# Mutations in a nanobody modelled against a bacterial cysteine methyltransferase

The target was a bacterial cysteine methyltransferase: MEESFFERAWDVVRQIPEGRVASYGQVARLMGAPRCARQVGFAMHASPGVAGGVPCHRVVFADGSLAPGFAFGGPGEQRRMLESEGVRFLPDGRVDMDACAWELGLVE

The starting nanobody, numbered sequentially along its chain, was: QLQLVESGGGLVQAGGSLRLSCTASGSSDLQGWFRQGPGKEREFVAYINVIGGSTYYADSVKGRFTISRDNAKNTLYLQMNSLKSEDTAVYYCAADSLSIPGFIVWGKGTRVTVSS

Predicted structure:
């Protein structure tokens, strides 16, 4: 059976290691749909979350900023989860992408 | 500033139907419906892709709810049939603001109450 776009996005997100993050665009590229980063955003909000085995809190904006509003329990909760996994933050509150970005899908 | 406005909520008997609408004050891709029931977290209901129109539904609403989009009016719809008491919630529409990929804008919500 062919998986839905959402399920394919969740499969990629499950592979993000603890202590690492990926951007929405990186997830889209790894799932073979590089122009669909915006759809990955909706897939993350539709996910079963950590309780359902999808660590969507590890998905961040390309500059390392976190999702605003109530996404993933809010930016404070997303940061708390990432810090508990060893993710480093810059002084301005963005993830240190040089240290913590998932390397798969960044190298040609 | 982009603002999303839902309408069409109300009180309905179990087994009944409602149609929700959502409009936006600016350019956006209206693509999703979410809901928050009493004492619960906001949960996904339905999604429609602006390109190709493919849809995705939460298991709890499959076969009963239909998401659709009128591109000419930039309006998002949720047709809700065979309503159950567990569908009681505030329903929110959601849009891609066309700014940062992954950034979702939420409406203020419309209340749906399903009585037995």
């Amino acid at each position: 059976m062919e998986e839905s776009f959402f399920e394919r996005a969740w499969d990629v997100v499950r592979q993000i290691p603890e202590g690492r993050v990926a951007s929405y665009g990186q997830v889209a590229r790894l799932m073979g749909a590089p122009r669909c980063a915006r759809q990955v955003g909706f897939a993350m909000h539709a996910s079963p979350g950590v309780a359902g085995g999808v660590p969507c809190h590890r998905v961040v904006f390309a500059d390392g900023s976190l999702a605003p509003g109530f996404a993933f329990g809010g930016p404070g909760e997303q940061r708390r989860m990432l810090e508990s996994e060893g993710v480093r933050f810059l002084p301005d509150g963005r993830v240190d992408m040089d240290a913590c970005a998932w390397e798969l899908g960044l190298v040609e | 500033q982009l603002q999303l406005v839902e309408s069409g909520g109300g009180l309905v008997q179990a087994g009944g139907s409602l149609r929700l609408s959502c409009t936006a004050s600016g350019s956006s891709d209206l693509q999703g419906w979410f809901r928050q029931g009493p004492g619960k977290e906001r949960e996904f209901v339905a999604y429609i892709n602006v390109i190709g129109g493919s849809t995705y539904y939460a298991d709890s609403v499959k076969g009963r709810f239909t998401i659709s989009r009128d591109n000419a009016k930039n309006t998002l719809y949720l047709q809700m049939n065979s309503l159950k008491s567990e569908d009681t919630a505030v329903y929110y529409c959601a849009a891609d603001s066309l700014s940062i990929p992954g950034f979702i804008v939420w409406g203020k919500g419309t209340r749906v109450t399903v009585s037995s």

All structures were computed rather than measured, so every effect on binding is a prediction.

## Trial 1: tyrosine 56 to glutamate and proline 101 to isoleucine

Binder Tyr56 lay against target Ser4, Phe6 and Trp10, and binder Pro101 against target Ala37. With glutamate and isoleucine in their places, predicted affinity improved greatly, and this variant became the parent for subsequent mutations.

Glu56 still touched target Phe6 and hydrogen-bonded to Ser4 and the backbone of Phe5 and Phe6, where a helix begins and exposed amides probably suit a carboxylate. Ile101 reached target Arg38 as well as Ala37. The trial did not separate their contributions.

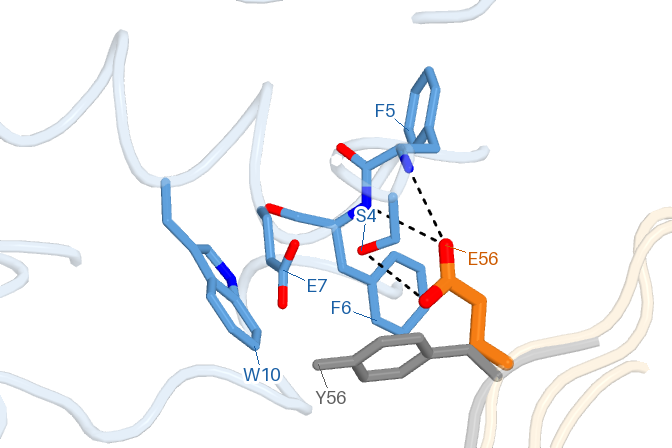
Tyrosine 56 to glutamate, with the old side chain gray, the new one orange, and target Ser4, Phe5, Phe6, Glu7 and Trp10 blue. In every panel, a dashed line is a polar contact in that particular model; the text follows the consensus of the predictions, so the two can differ.

## Trial 2: tyrosine 47 to leucine and isoleucine 101 to leucine

Binder Tyr47 touched target Phe6 and Phe42, while Ile101 met target Ala37 and Arg38. Predicted binding after both became leucine was reduced, and the parent was kept.

Leu101 preserved its partners, but Leu47 lost target Phe6, and binder Glu56 lost its bond to target Ser4. Removing the aromatic ring may have been costly, although neither mutation was tested alone.

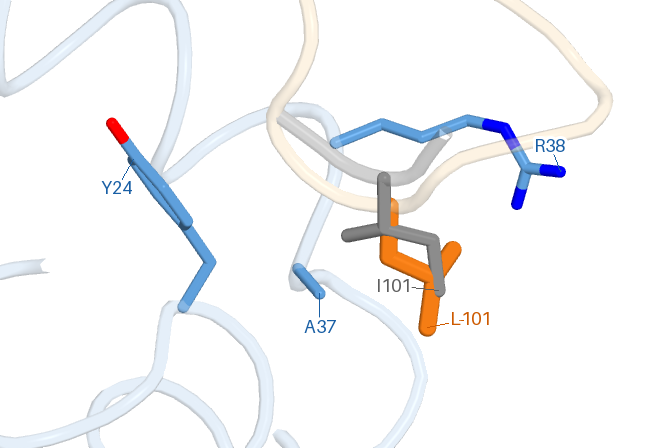
Isoleucine 101 to leucine, beside target Tyr24, Ala37 and Arg38.

## Trial 3: glycine 102 to alanine

Binder Gly102 only grazed target Tyr24, Gly41, His45 and Phe61. With alanine there, the binder was expected to track the parent closely, and the mutation was set aside.

Ala102 nestled against target Tyr24 and Gly41, and its backbone hydrogen-bonded to His45. Losses elsewhere, including contact between binder Asp96 and target Arg38, may have offset these gains.

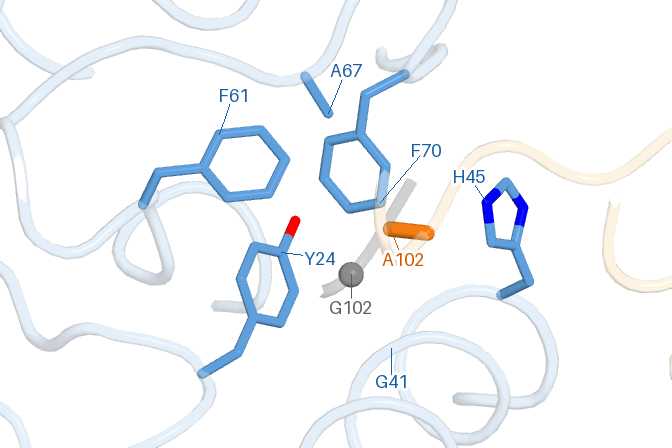
Glycine 102 to alanine, among target Tyr24, Gly41, His45 and Phe61.

## Trial 4: glutamate 56 to tryptophan

Tryptophan replaced binder Glu56, which had hydrogen-bonded to target Ser4, Phe5 and Phe6. Predicted affinity worsened greatly, so glutamate stayed.

Trp56 rested against target Ser4, Phe6 and Trp10, as tyrosine had, without those bonds. Aromatic bulk seemed a poor substitute for polar pairing at the start of the helix.

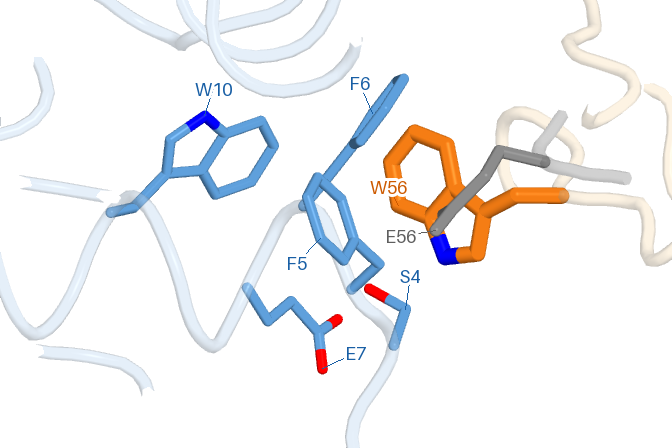
Glutamate 56 to tryptophan, beside target Ser4, Phe5, Phe6 and Trp10.

## Trial 5: glycine 102 to isoleucine

Binder Gly102, loosely bordered by target Tyr24, Gly41, His45 and Phe61, became isoleucine. Modelled binding after this mutation was reduced, and the parent stood.

Ile102 merely brushed target Pro68, while binder Ile100 and Ile101 lost target Phe61 and Ala37, respectively. The branched side chain was probably too large for the space and displaced the loop.

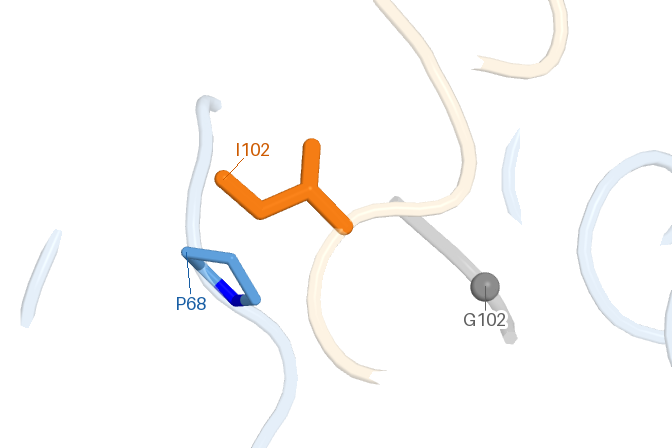
Glycine 102 to isoleucine near target Pro68, with the old binder superimposed on the new pose.

## Trial 6: glutamine 31 to methionine

Binder Gln31 lay against target Phe42. With methionine there, the binder was expected to outbind the parent, and it became the new parent.

Met31 itself scarcely reached Phe42, but binder Leu30 gained target Arg38 and Gln39, and binder Phe34 gained target Phe42. Other contacts disappeared, including the bond from binder Asn49 to target Gln39. The benefit may therefore have come indirectly, from a resettling of neighbouring residues.

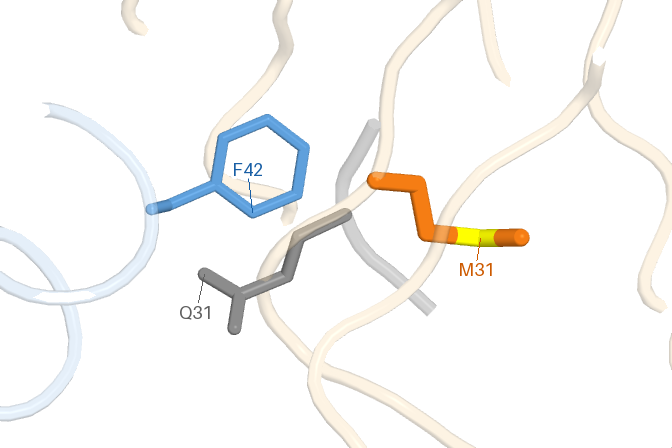
Glutamine 31 to methionine, beside target Phe42.

## Trial 7: isoleucine 101 to aspartate

Aspartate replaced binder Ile101, which now touched target Tyr24, Ala37 and Arg38. Predicted affinity worsened, and isoleucine was retained.

Asp101 kept only Ala37 and formed no salt bridge with Arg38. Despite the nearby positive charge, this patch apparently preferred a nonpolar side chain.

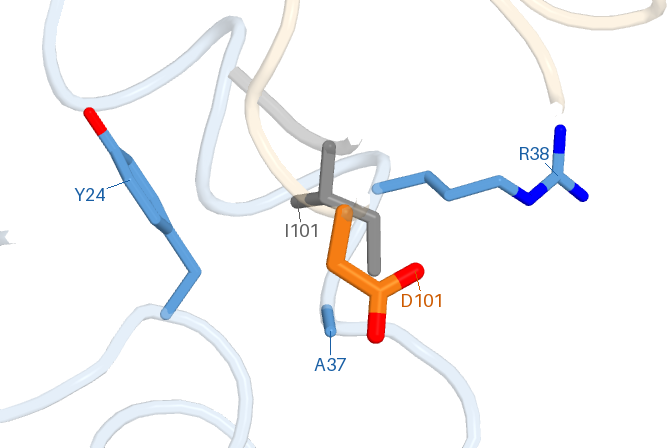
Isoleucine 101 to aspartate, beside target Tyr24, Ala37 and Arg38.

## Trial 8: leucine 30 to glutamate and glutamate 56 to tyrosine

Binder Leu30 contacted target Arg38, Gln39 and Phe42, and Glu56 bonded to target Ser4, Phe5 and Phe6. Computed binding after the paired mutations was reduced, and neither was kept.

Glu30 lost target Arg38. Tyr56 touched target Ser4, Phe6 and Trp10 and hydrogen-bonded to Glu7, but lacked the glutamate's bonds. Either loss could have contributed.

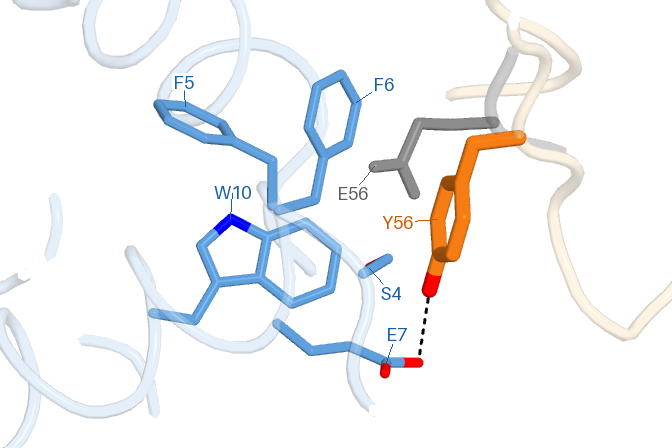
Glutamate 56 to tyrosine, beside target Ser4, Phe6, Glu7 and Trp10.

## Trial 9: phenylalanine 103 to isoleucine

Binder Phe103 made only glancing contact with target Pro68. With isoleucine included, the binder was predicted to roughly match the parent, which was retained.

Ile103 sat more closely against Pro68, but that contact seemed to add little.

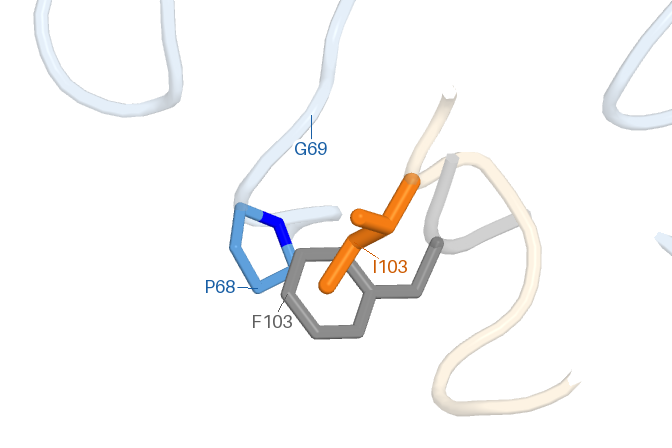
Phenylalanine 103 to isoleucine, beside target Pro68 and Gly69.

## Trial 10: leucine 30 to aspartate and glutamate 56 to tyrosine

Aspartate replaced binder Leu30, which lay across target Arg38, Gln39 and Phe42, and tyrosine replaced Glu56, the partner of target Ser4, Phe5 and Phe6. Predicted affinity worsened greatly, and both mutations were dropped.

Asp30 hardly reached target Gln39 and Phe42, Tyr56 made no hydrogen bonds, and the backbone of binder Gly102 lost its bond to target His45. Only position 30 differed from trial 8, suggesting that the shorter acid covered this surface less well.

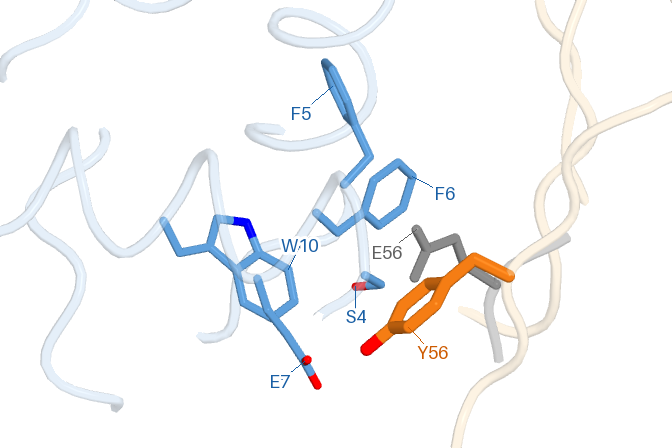
Glutamate 56 to tyrosine, near target Ser4, Phe5, Phe6 and Trp10.

## Trial 11: asparagine 49 to tyrosine

Binder Asn49, at the limit of contact with target Gln39, became tyrosine. Binding after the mutation was predicted to be weaker, so asparagine remained.

Tyr49 leaned on and hydrogen-bonded to Gln39, but binder Leu30 lost target Arg38, and binder Glu56 lost its bonds to target Ser4 and Phe5. Accommodating the ring probably shifted the binder away from more valuable contacts.

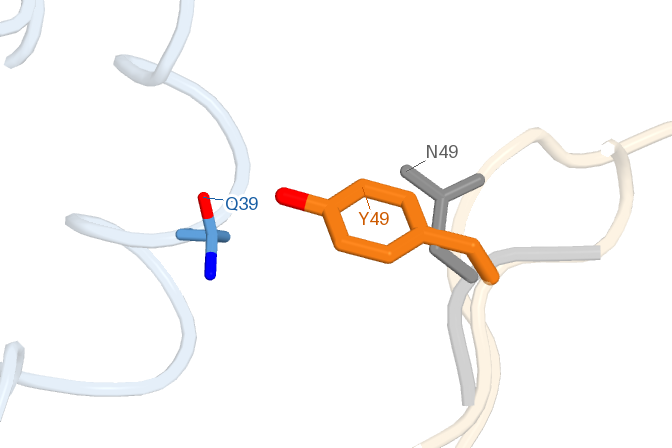
Asparagine 49 to tyrosine near target Gln39, with the old binder superimposed on the new pose.

## Trial 12: isoleucine 100 to leucine

Binder Ile100 rested on target Phe61. With leucine there, the binder was expected to perform much like the parent, which stayed in place.

Leu100 kept the same contact, suggesting that either aliphatic shape suited the ring.

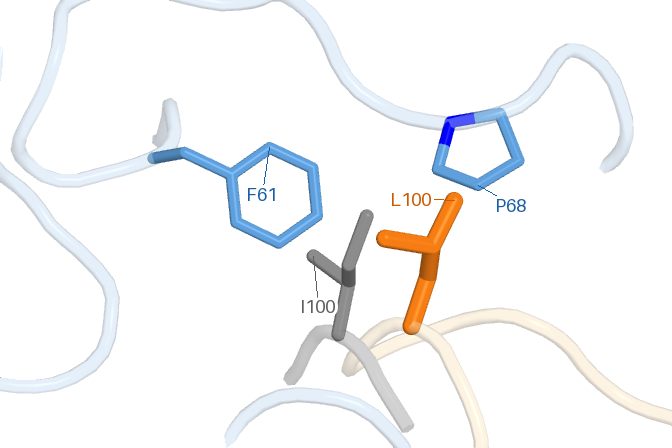
Isoleucine 100 to leucine, beside target Phe61 and Pro68.

## Trial 13: phenylalanine 103 to glycine

Glycine replaced binder Phe103, removing a ring that only skimmed target Pro68. Predicted affinity was roughly maintained, and the parent was unchanged.

Gly103 lightly touched target Phe61, and the ring appeared dispensable. Binder Glu56 lost its bonds to target Ser4 and Phe5, perhaps offset by new contacts from binder Ala94 and Asp96, although the contacts did not fully explain this outcome.

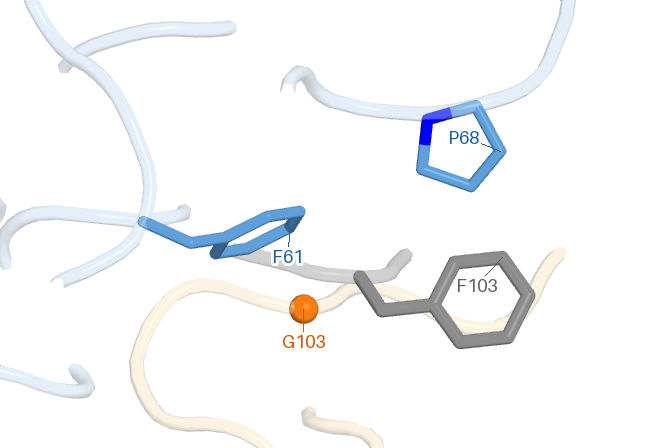
Phenylalanine 103 to glycine, beside target Phe61 and Pro68.

## Trial 14: leucine 30 to tyrosine

Binder Leu30, spanning target Arg38, Gln39 and Phe42, became tyrosine. Modelled binding after the mutation was sharply reduced, and leucine was kept.

Tyr30 touched the same residues, but hydrogen bonds were lost between binder Glu56 and target Phe6 and between binder Ser99 and target Arg38. The larger ring may have disturbed how the whole binder sat.

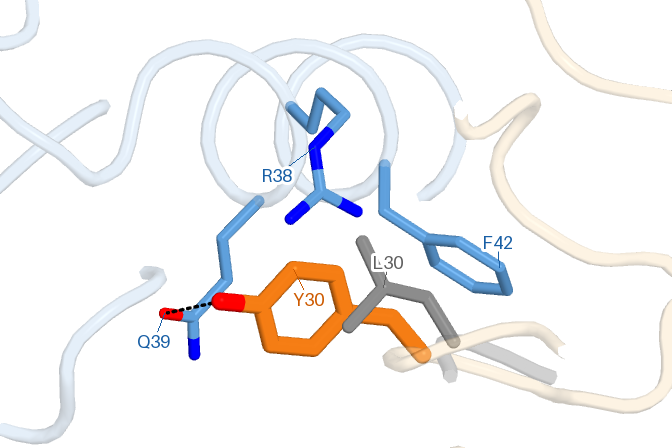
Leucine 30 to tyrosine, beside target Arg38, Gln39 and Phe42.

## Trial 15: leucine 30 to aspartate and isoleucine 100 to asparagine

Binder Leu30 covered target Arg38, Gln39 and Phe42, and Ile100 met target Phe61. With both polar replacements included, the binder was expected to fall far short of the parent, and neither was carried forward.

Asp30 retained only Phe42, Asn100 still touched Phe61, and binder Glu56 lost its bonds to target Ser4 and Phe6. Reduced hydrophobic contact was a plausible cause, though it could not be assigned to either mutation alone.

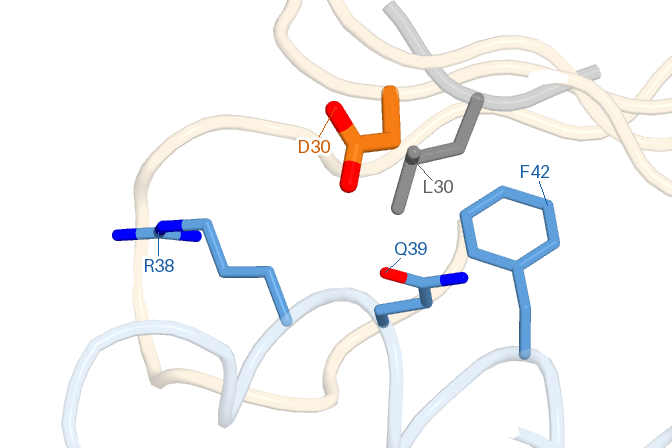
Leucine 30 to aspartate, beside target Arg38, Gln39 and Phe42.

## Trial 16: glycine 102 to alanine

Alanine again replaced binder Gly102, whose backbone in this parent already hydrogen-bonded to target His45. Predicted affinity improved, and the mutation was kept.

Ala102 preserved that bond and added contact with target Tyr24 and Gly41, while binder Asp96 and Ile101 gained target Arg38 and Phe61, respectively. The parent differed from that of trial 3 only by Met31, which may have let the methyl group fit without the earlier losses.

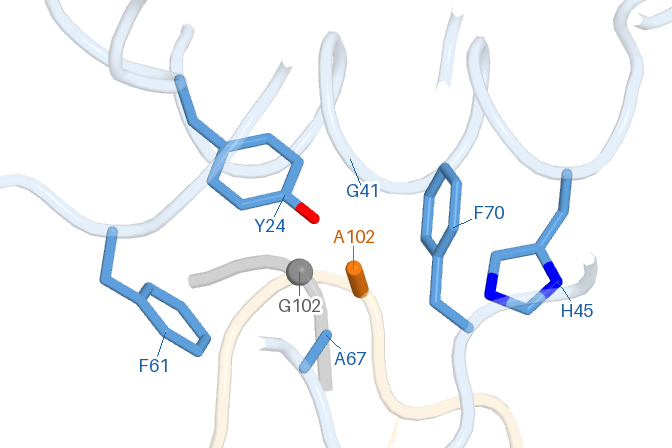
Glycine 102 to alanine, among target Tyr24, Gly41, His45 and Phe61.

## The resulting design and the target's preferences

The best design combined glutamine 31 to methionine, tyrosine 56 to glutamate, proline 101 to isoleucine and glycine 102 to alanine. It was predicted to bind far better than the starting nanobody, with a confidently modelled interface.

Its sequence was: QLQLVESGGGLVQAGGSLRLSCTASGSSDLMGWFRQGPGKEREFVAYINVIGGSTEYADSVKGRFTISRDNAKNTLYLQMNSLKSEDTAVYYCAADSLSIIAFIVWGKGTRVTVSS

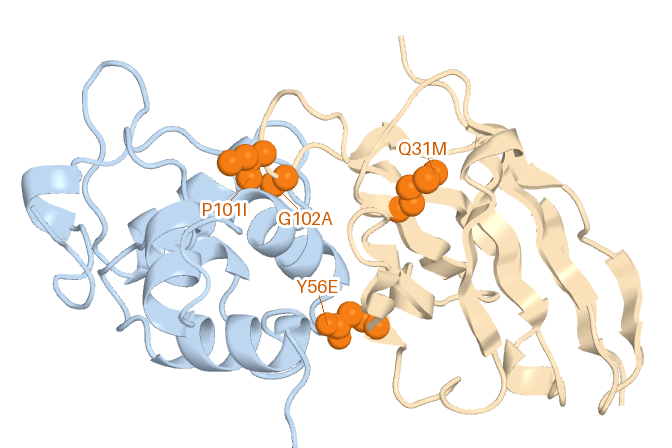
The final complex, with the target pale blue, the binder pale orange, and side chains that differ from the start as orange spheres.

The predictions favored glutamate at binder position 56, hydrogen-bonded to target Ser4 and the backbone of Phe5 and Phe6, together with closely fitted nonpolar side chains along the target helix from Ala37 to Ala46. In the binder, that meant leucine at 30, isoleucine at 101 and, with methionine at 31, alanine at 102. Position 100 accepted isoleucine or leucine, and position 103 tolerated very different sizes.

Binder Phe34, Phe44, Tyr47 and Ile104 together covered target Phe6, Phe42, His45 and Ala46, while binder Asp96 formed a salt bridge with target Arg38, although none of these was varied alone. The predictions disfavored aromatic residues at binder position 56, tyrosine at 30 or 49, aspartate at 101 and isoleucine's bulk at 102. Acids at 30 also looked unfavorable, though they were tested only alongside other mutations.